# A Minibinder at the Cysteine Loop of Arsenate Reductase

A cysteine in a surface loop, surrounded by arginines and a lysine, marks the site studied here on a glutaredoxin-dependent arsenate reductase from Actinomycetota. The starting design, a helical minibinder of 86 residues, faced this site mainly with its third and fourth helices. All structures and binding effects described below were computed, and none was measured.

Target sequence: MDPVTVFHNPRCSKSRGALELLRARGIEPVVVEYLKDPLDRAGLERILGATGVAPAALVRNDGRFRELGLDRADCATREQVVGVLLAHPELMERPVVFVGERAVIARPPEKVAELLD

Starting binder sequence: SEELRRLIRELLDAIEEAKRGRVTERQIERLLEKIREIGRVTTNRSLLYYLRAFEHDIRQYRRNGDPYDFRFILDDNKRDFENYAQ

Backbone model:
Amino acid sequence: MDPVTVFHNPRCSKSRGALELLRARGIEPVVVEYLKDPLDRAGLERILGATGVAPAALVRNDGRFRELGLDRADCATREQVVGVLLAHPELMERPVVFVGERAVIARPPEKVAELLD
Amino acid sequence: SEELRRLIRELLDAIEEAKRGRVTERQIERLLEKIREIGRVTTNRSLLYYLRAFEHDIRQYRRNGDPYDFRFILDDNKRDFENYAQ
């Protein structure tokens, strides 16, 4: 079994749901609370590469985003998104789940199944 | 279906109303009722999961005074429903 890691926010029900699904399948992931142990540039770039999402999709467009006065036009490129998330890790979309070097943003949590072929 | 999209828009409206100031018990009951209405008209598994997750968070808030404010719960869950209103 390839190693499994969950980038986790315990406040988020979808993040908790991904852990539940993995554990129900007998998988105990490495849990990274990225708000306590923030990702560096290399970690954020790894997430973008492994998930393959458009960079803007990794940045949450929520009330916190608006409070910070950020503009979606400045969250379009990989470099812009990495910069935003280095400064504001709470804006990272979650959960991010790795199985080996493959990853998804598990919203809904059932997307983890795509990695468990 | 147009009925499902209408109900989702009503849920999103109820969420926005609940974000204005301190949430009331009546607003919580309205959210729970909309969740149940949507659950009765859809078989979409992802949407059903999101409804259950939202209901769980609301119930935890009512029971235990969630250590996060209710606005966080509303913002976190709102994103998951927006795609179903189209």

Each variant was built on the baseline, meaning the best design up to that point, and compared with it. All mutations were in the binder, and residues of the enzyme are labelled as the target's.

## Helices 3 and 4 against the basic site

The first variant combined Y68L, D75A and R79E in helix 4. Y68 had rested on target R11, D75 had grazed target R60 and G63, and R79 had paired with target E93 while lying against the like-charged target R60. Through these mutations, predicted affinity fell sharply. No reliable pose emerged. A glutamate at 79 may have been repelled by target E93, although its effect could not be separated from the others.

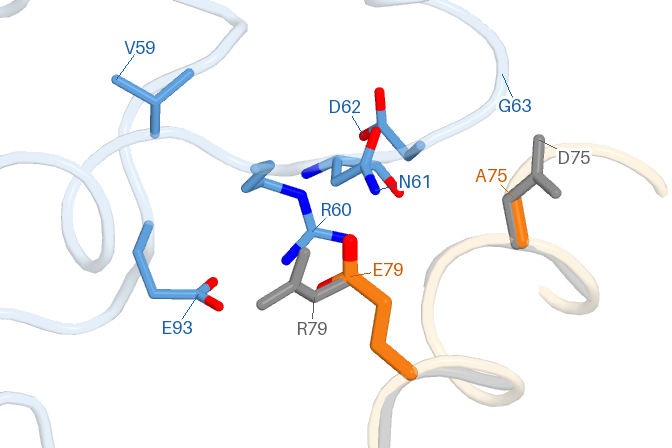
R79E and D75A laid onto the baseline pose near target R60, G63 and E93, with old side chains gray, new ones orange and target residues blue. Throughout, dashed lines are the polar contacts of just the one model drawn; the text counts only contacts that most of the models share.

Y49N and F72Q replaced aromatic rings with amides: Y49 in helix 3 had packed against target K14 and P109, and F72 in helix 4 against target R11. The pair pushed predicted binding far downward. The complex could not be placed with confidence, perhaps because small polar groups covered the proline ring and the aliphatic stems of the basic residues poorly.

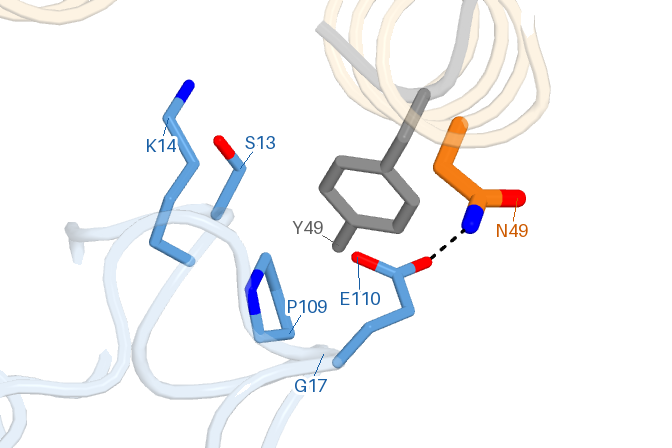
Y49N beside target S13, K14, P109 and E110.

S46D altered a helix 3 serine that touched target P108. Once it was introduced, the binder was predicted to be neither tighter nor weaker, and the starting design remained the baseline. The aspartate still touched the proline, which suggested that this contact did not depend on the hydroxyl.

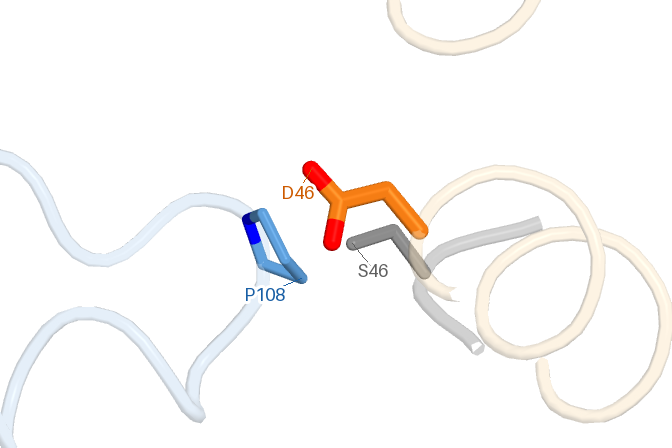
S46D beside target P108.

Y49V changed only the tyrosine lying across target K14 and P109. After this mutation, the modelled binder held the target more loosely than the baseline did. It had no dependable pose. Valine is hydrophobic but short, so the position probably needed the reach and flat face of a ring.

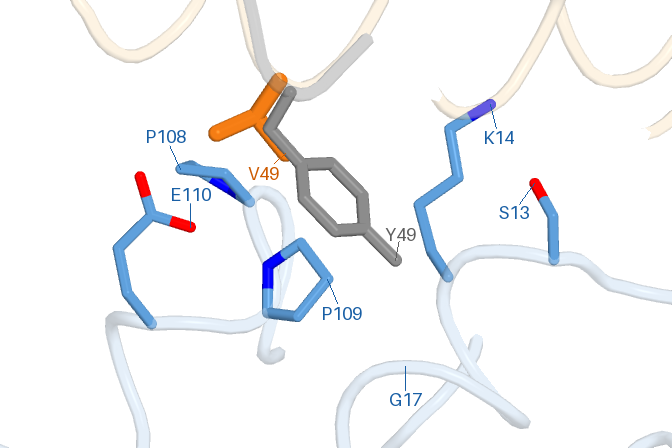
Y49V near target K14, P108 and P109.

The next variant joined Y68L, at the contact with target R11, to D76E and D80I. D76 had formed salt bridges with target K14, R60, R94 and R107, packed against target C12, and hydrogen bonded through its backbone to target R107. D80 had paired with target K14 and R107. With these mutations, the predicted association deteriorated severely. No credible complex was obtained. Lengthening one acid and removing the other plausibly spoiled the fit to the basic cluster, though neither change was tested alone.

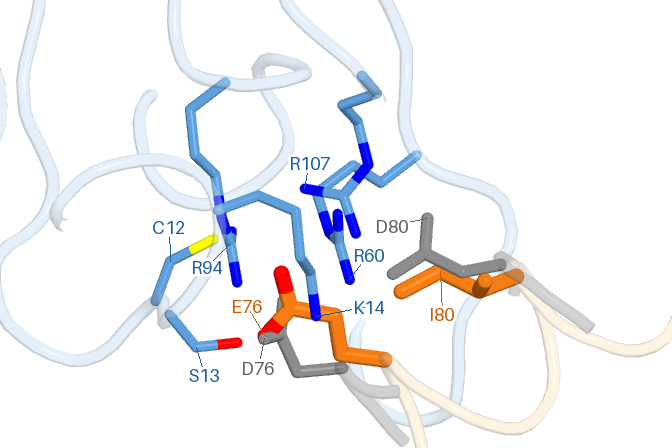
D76E and D80I laid onto the baseline pose among target C12, K14, R60, R94 and R107.

S46A and F72L trimmed the side chains that touched target P108 and R11, respectively. The variant was predicted to bind about as strongly as the baseline and was not retained. A46 stayed against the proline, whereas L72 made no consistent contact. Binder D69 gained a salt bridge to target R11, which may have compensated for the missing ring.

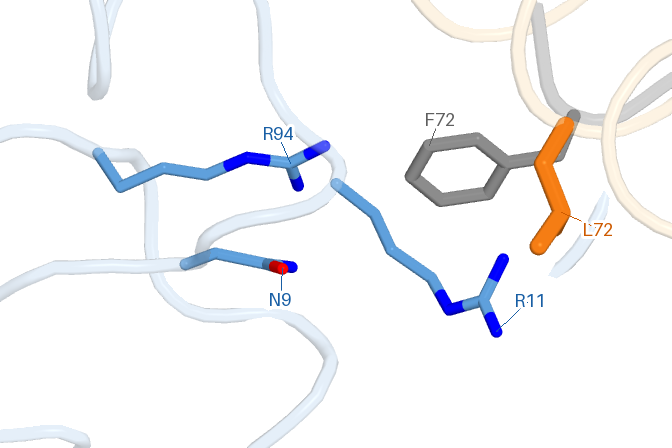
F72L near target N9, R11 and R94.

Y50W enlarged a helix 3 residue that packed against target K14 and P108 and hydrogen bonded to the backbone of target R107. Through this mutation, predicted affinity fell. The pose became uncertain, possibly because the indole was too bulky for a space that suited a single ring.

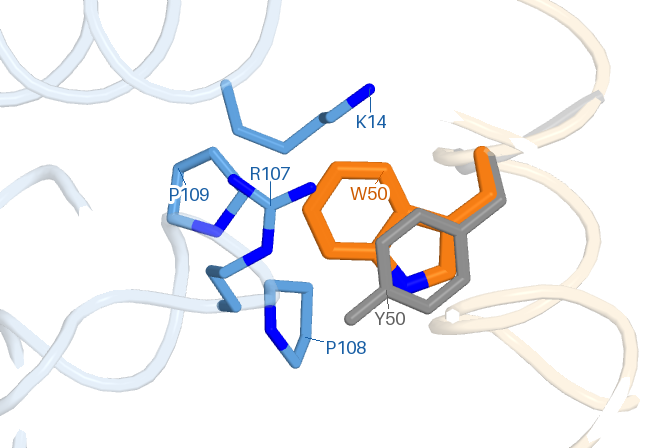
Y50W laid onto the baseline pose beside target K14, R107, P108 and P109.

R79N removed the arginine that bridged to target E93 and lay against target R60. It pushed predicted binding upward, and the variant became the baseline. N79 only brushed target R60, N61 and D62, while binder D57 gained a hydrogen bond to target S13. Removing a positive charge from beside target R60 apparently outweighed the lost salt bridge.

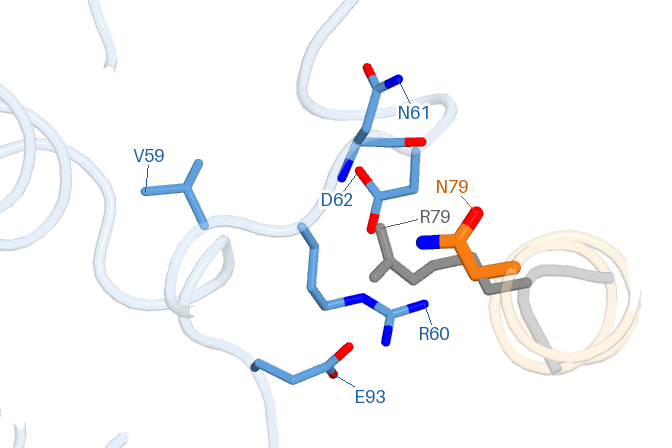
R79N beside target R60, N61, D62 and E93.

D57K and N79M were then combined. D57 in helix 3 had engaged target S13 and formed a salt bridge with target R16, while N79 had made only its light contacts with the target's R60 loop. Once both were introduced, the binder was predicted to be much weaker. No trustworthy pose remained. Placing a lysine opposite target R16 was a likely cause, but the methionine may have contributed.

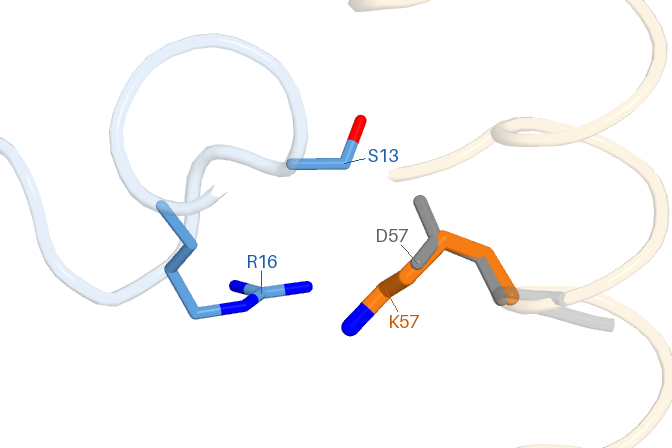
D57K near target S13 and R16.

F72K and D80V replaced the ring on target R11 and the acid paired with target K14 and R107. After these mutations, the modelled binder held on far more loosely than the baseline. Its position was unresolved. Both changes made helix 4 more positive, which would be expected to suit this basic surface poorly.

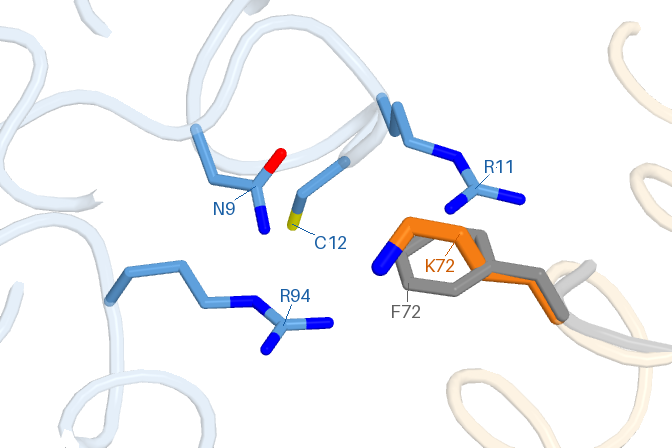
F72K laid onto the baseline pose near target N9, R11, C12 and R94.

Y49K and Y68D put charges in place of the tyrosines on target K14 and P109 and on target R11, respectively. With this pair, the computed association deteriorated greatly. The contacts could not be assigned reliably. A lysine at 49 would both lose the ring and face target K14 with a like charge, consistent with the earlier cost of replacing Y49 alone.

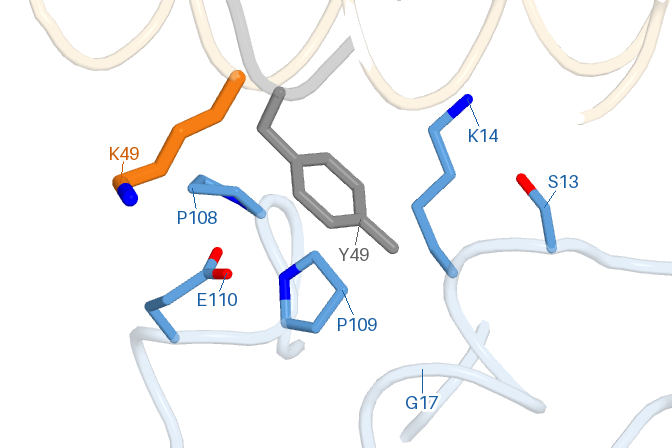
Y49K near target K14, P108, P109 and E110.

Y50R and A53M changed neighbouring turns of helix 3, where Y50 met target K14, R107 and P108, and A53 lay just within reach of target S13 and K14. The variant was predicted to bind far less strongly. It yielded no convincing pose. Repulsion of the arginine by target K14 and R107, crowding by the methionine, or both could have been responsible.

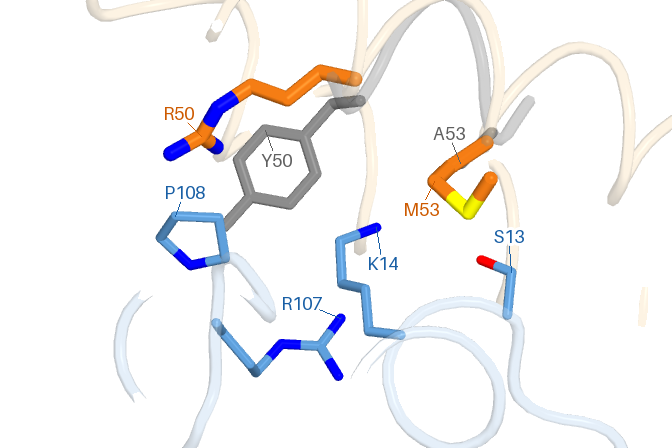
Y50R and A53M beside target S13, K14, R107 and P108.

Y50F removed the hydroxyl from the tyrosine bonded to the backbone of target R107, and K78E reversed the charge of a helix 4 lysine with no persistent contact. Through these mutations, predicted affinity rose, and both entered the baseline. F50 packed against target K14, R107 and P108. E78 formed a salt bridge with target R66 and a hydrogen bond to the backbone of target G63, while binder R71 paired with target E67 and N79 settled against target R60. The hydroxyl thus seemed dispensable and the added acid well placed, although the gain could not be divided between them.

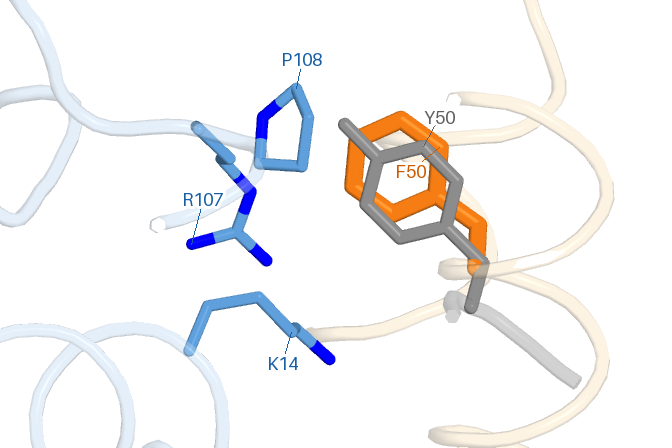
Y50F beside target K14, R107 and P108.

## The polar face around target K14 and R60

D76Q and N79Q altered the aspartate amid the target's basic cluster and the asparagine that now lay against target R60, hydrogen bonded to target E93 and the backbone of target N61. Together they pushed predicted binding steeply downward. Q76 kept only a hydrogen bond to target R94, and Q79 only the bond to target N61. The vanished salt bridges at 76 offered the likeliest explanation.

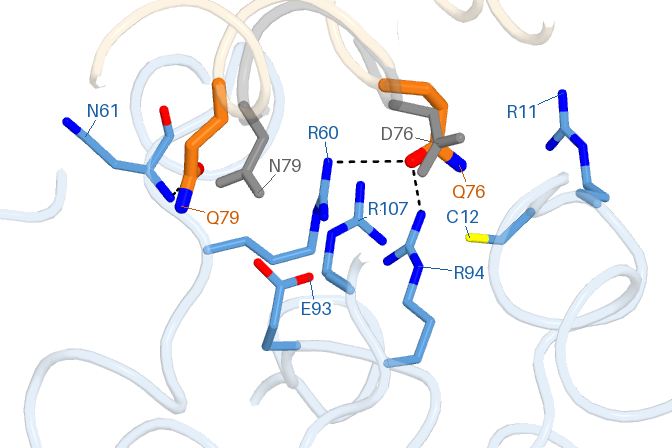
D76Q and N79Q among target C12, R60, N61, E93, R94 and R107.

D69G, D76N and E78G removed the acids paired with target R11, the basic cluster and target R66, respectively. Once they were introduced, the binder became much weaker in the prediction. Neither glycine held a contact. N76 still touched target C12 and hydrogen bonded to target R94 and R107, but formed no salt bridges. Preserving the shape at 76 was apparently insufficient when so much charge was lost, and the glycines may also have destabilized the helix.

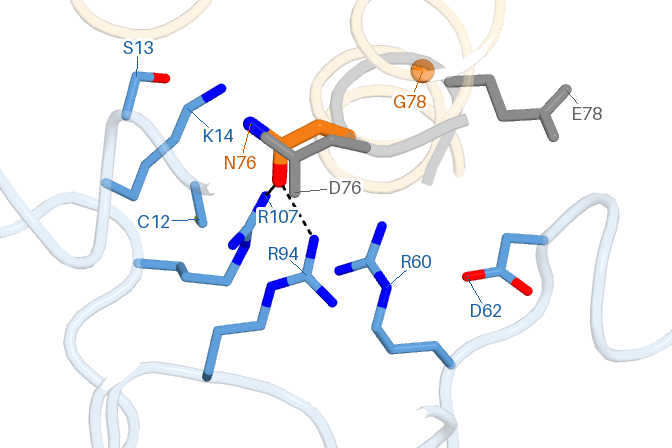
D76N and E78G near target C12, K14, R60, D62, R94 and R107.

N77L replaced a helix 4 asparagine that hydrogen bonded to target K14. After this single mutation, the binder was predicted to hold the target far more loosely than the baseline. L77 packed against the lysine, but binder D80 lost its salt bridge to it, and D76 and N79 lost their packing on target C12 and R60. The asparagine probably helped position the lysine among the binder's acids, a role that leucine could not fill.

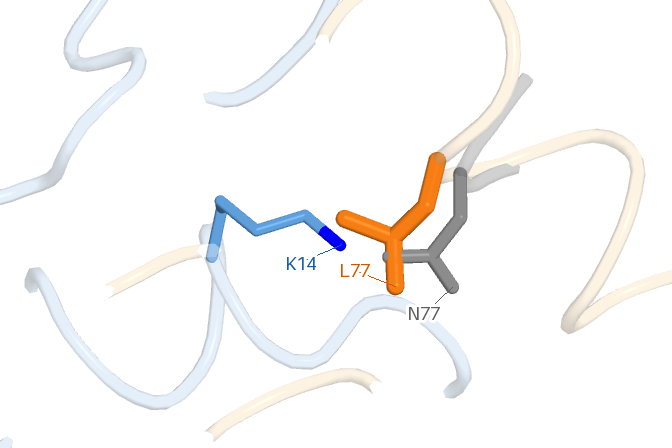
N77L beside target K14.

A53D placed an acid where alanine had skimmed target S13 and K14. With it, the predicted association seemed to hold, and the baseline was unchanged. D53 gained a hydrogen bond to target S13 and a salt bridge to target K14, while D76 lost contact with target C12. Since the lysine already had acidic partners, another may have added little beyond the cost of shedding water.

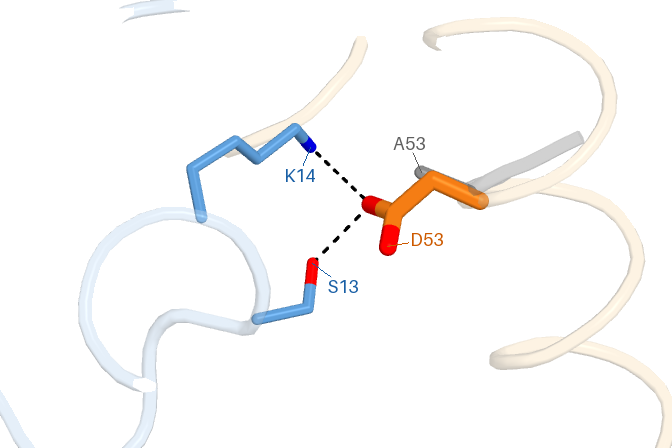
A53D beside target S13 and K14.

## The margins of the interface

N64T in helix 3, E82M in helix 4 and A85V in the terminal loop lay at or beyond the edge of the site, where only E82 brushed target N61. The variant was predicted to bind more strongly and became the baseline. M82 remained just as marginal, and T64 and V85 made no lasting contact. The contacts did not explain the gain.

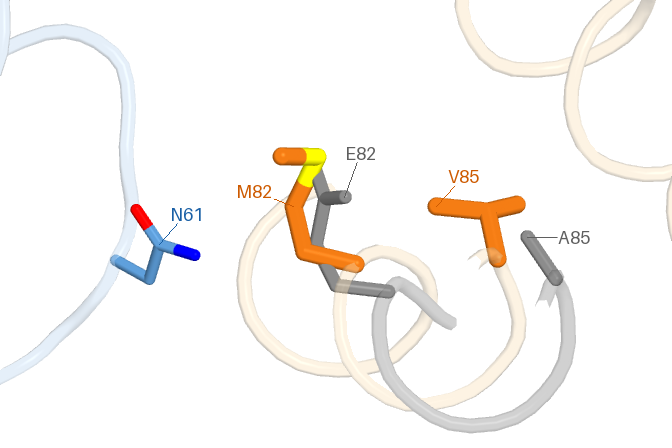
E82M and A85V, with target N61.

L12I in helix 1 and R59H in helix 3 changed residues that made no steady contact with the target, and Y68D replaced the tyrosine on target R11. Through these mutations, predicted affinity held steady, and the baseline was kept. D68 made a backbone hydrogen bond with target R11, while binder D75, D76 and E78 lost hydrogen bonds to target R60 or G63. The ring at 68 therefore appeared replaceable in this background, which pointed further toward Y49K as the liability in their earlier pairing.

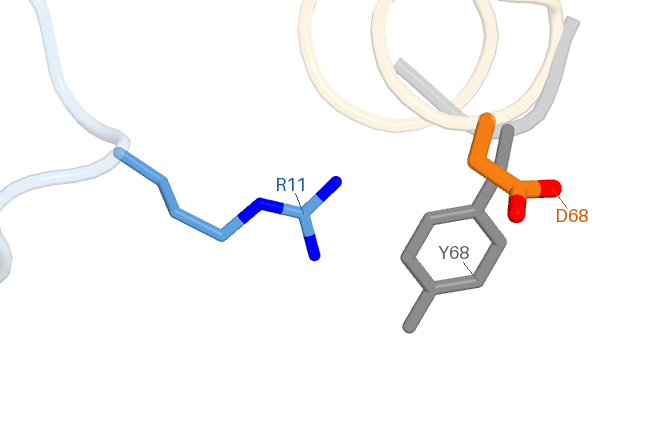
Y68D beside target R11.

## What the target favored

The best design carried Y50F, N64T, K78E, R79N, E82M and A85V. Its modelled interface was confident, and it was predicted to bind far better than the starting design.

Final binder sequence: SEELRRLIRELLDAIEEAKRGRVTERQIERLLEKIREIGRVTTNRSLLYFLRAFEHDIRQYRRTGDPYDFRFILDDNENDFMNYVQ

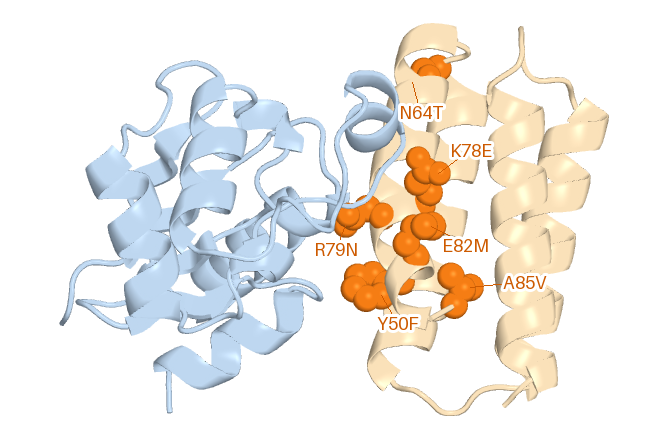
The whole final complex, with the target pale blue, the binder pale orange and side chains that differ from the start as orange spheres.

The predictions favored an acidic, polar face on helix 4. D76 engaged target K14, R60, R94 and R107, supported by D80, and every variant replacing either fared much worse, although always with other mutations present. Position 77 favored a hydrogen-bonding partner for target K14, and position 79 a small neutral amide beside target R60 and E93. Around this core, D57 engaged target S13 and K14, D69 reached target R11, and E78 reached target R66.

On helix 3, the predictions favored single aromatic rings over target K14, P108 and P109: tyrosine at 49, and phenylalanine or tyrosine at 50. Positions 46, 53, 68 and 72 each tolerated some substitution, and extra contacts did not guarantee stronger predicted binding. The changes to avoid were a short side chain at 49, tryptophan at 50, leucine at 77 and, on the evidence of combined mutations, loss of the central aspartates or new positive charge facing the target's arginines and lysine.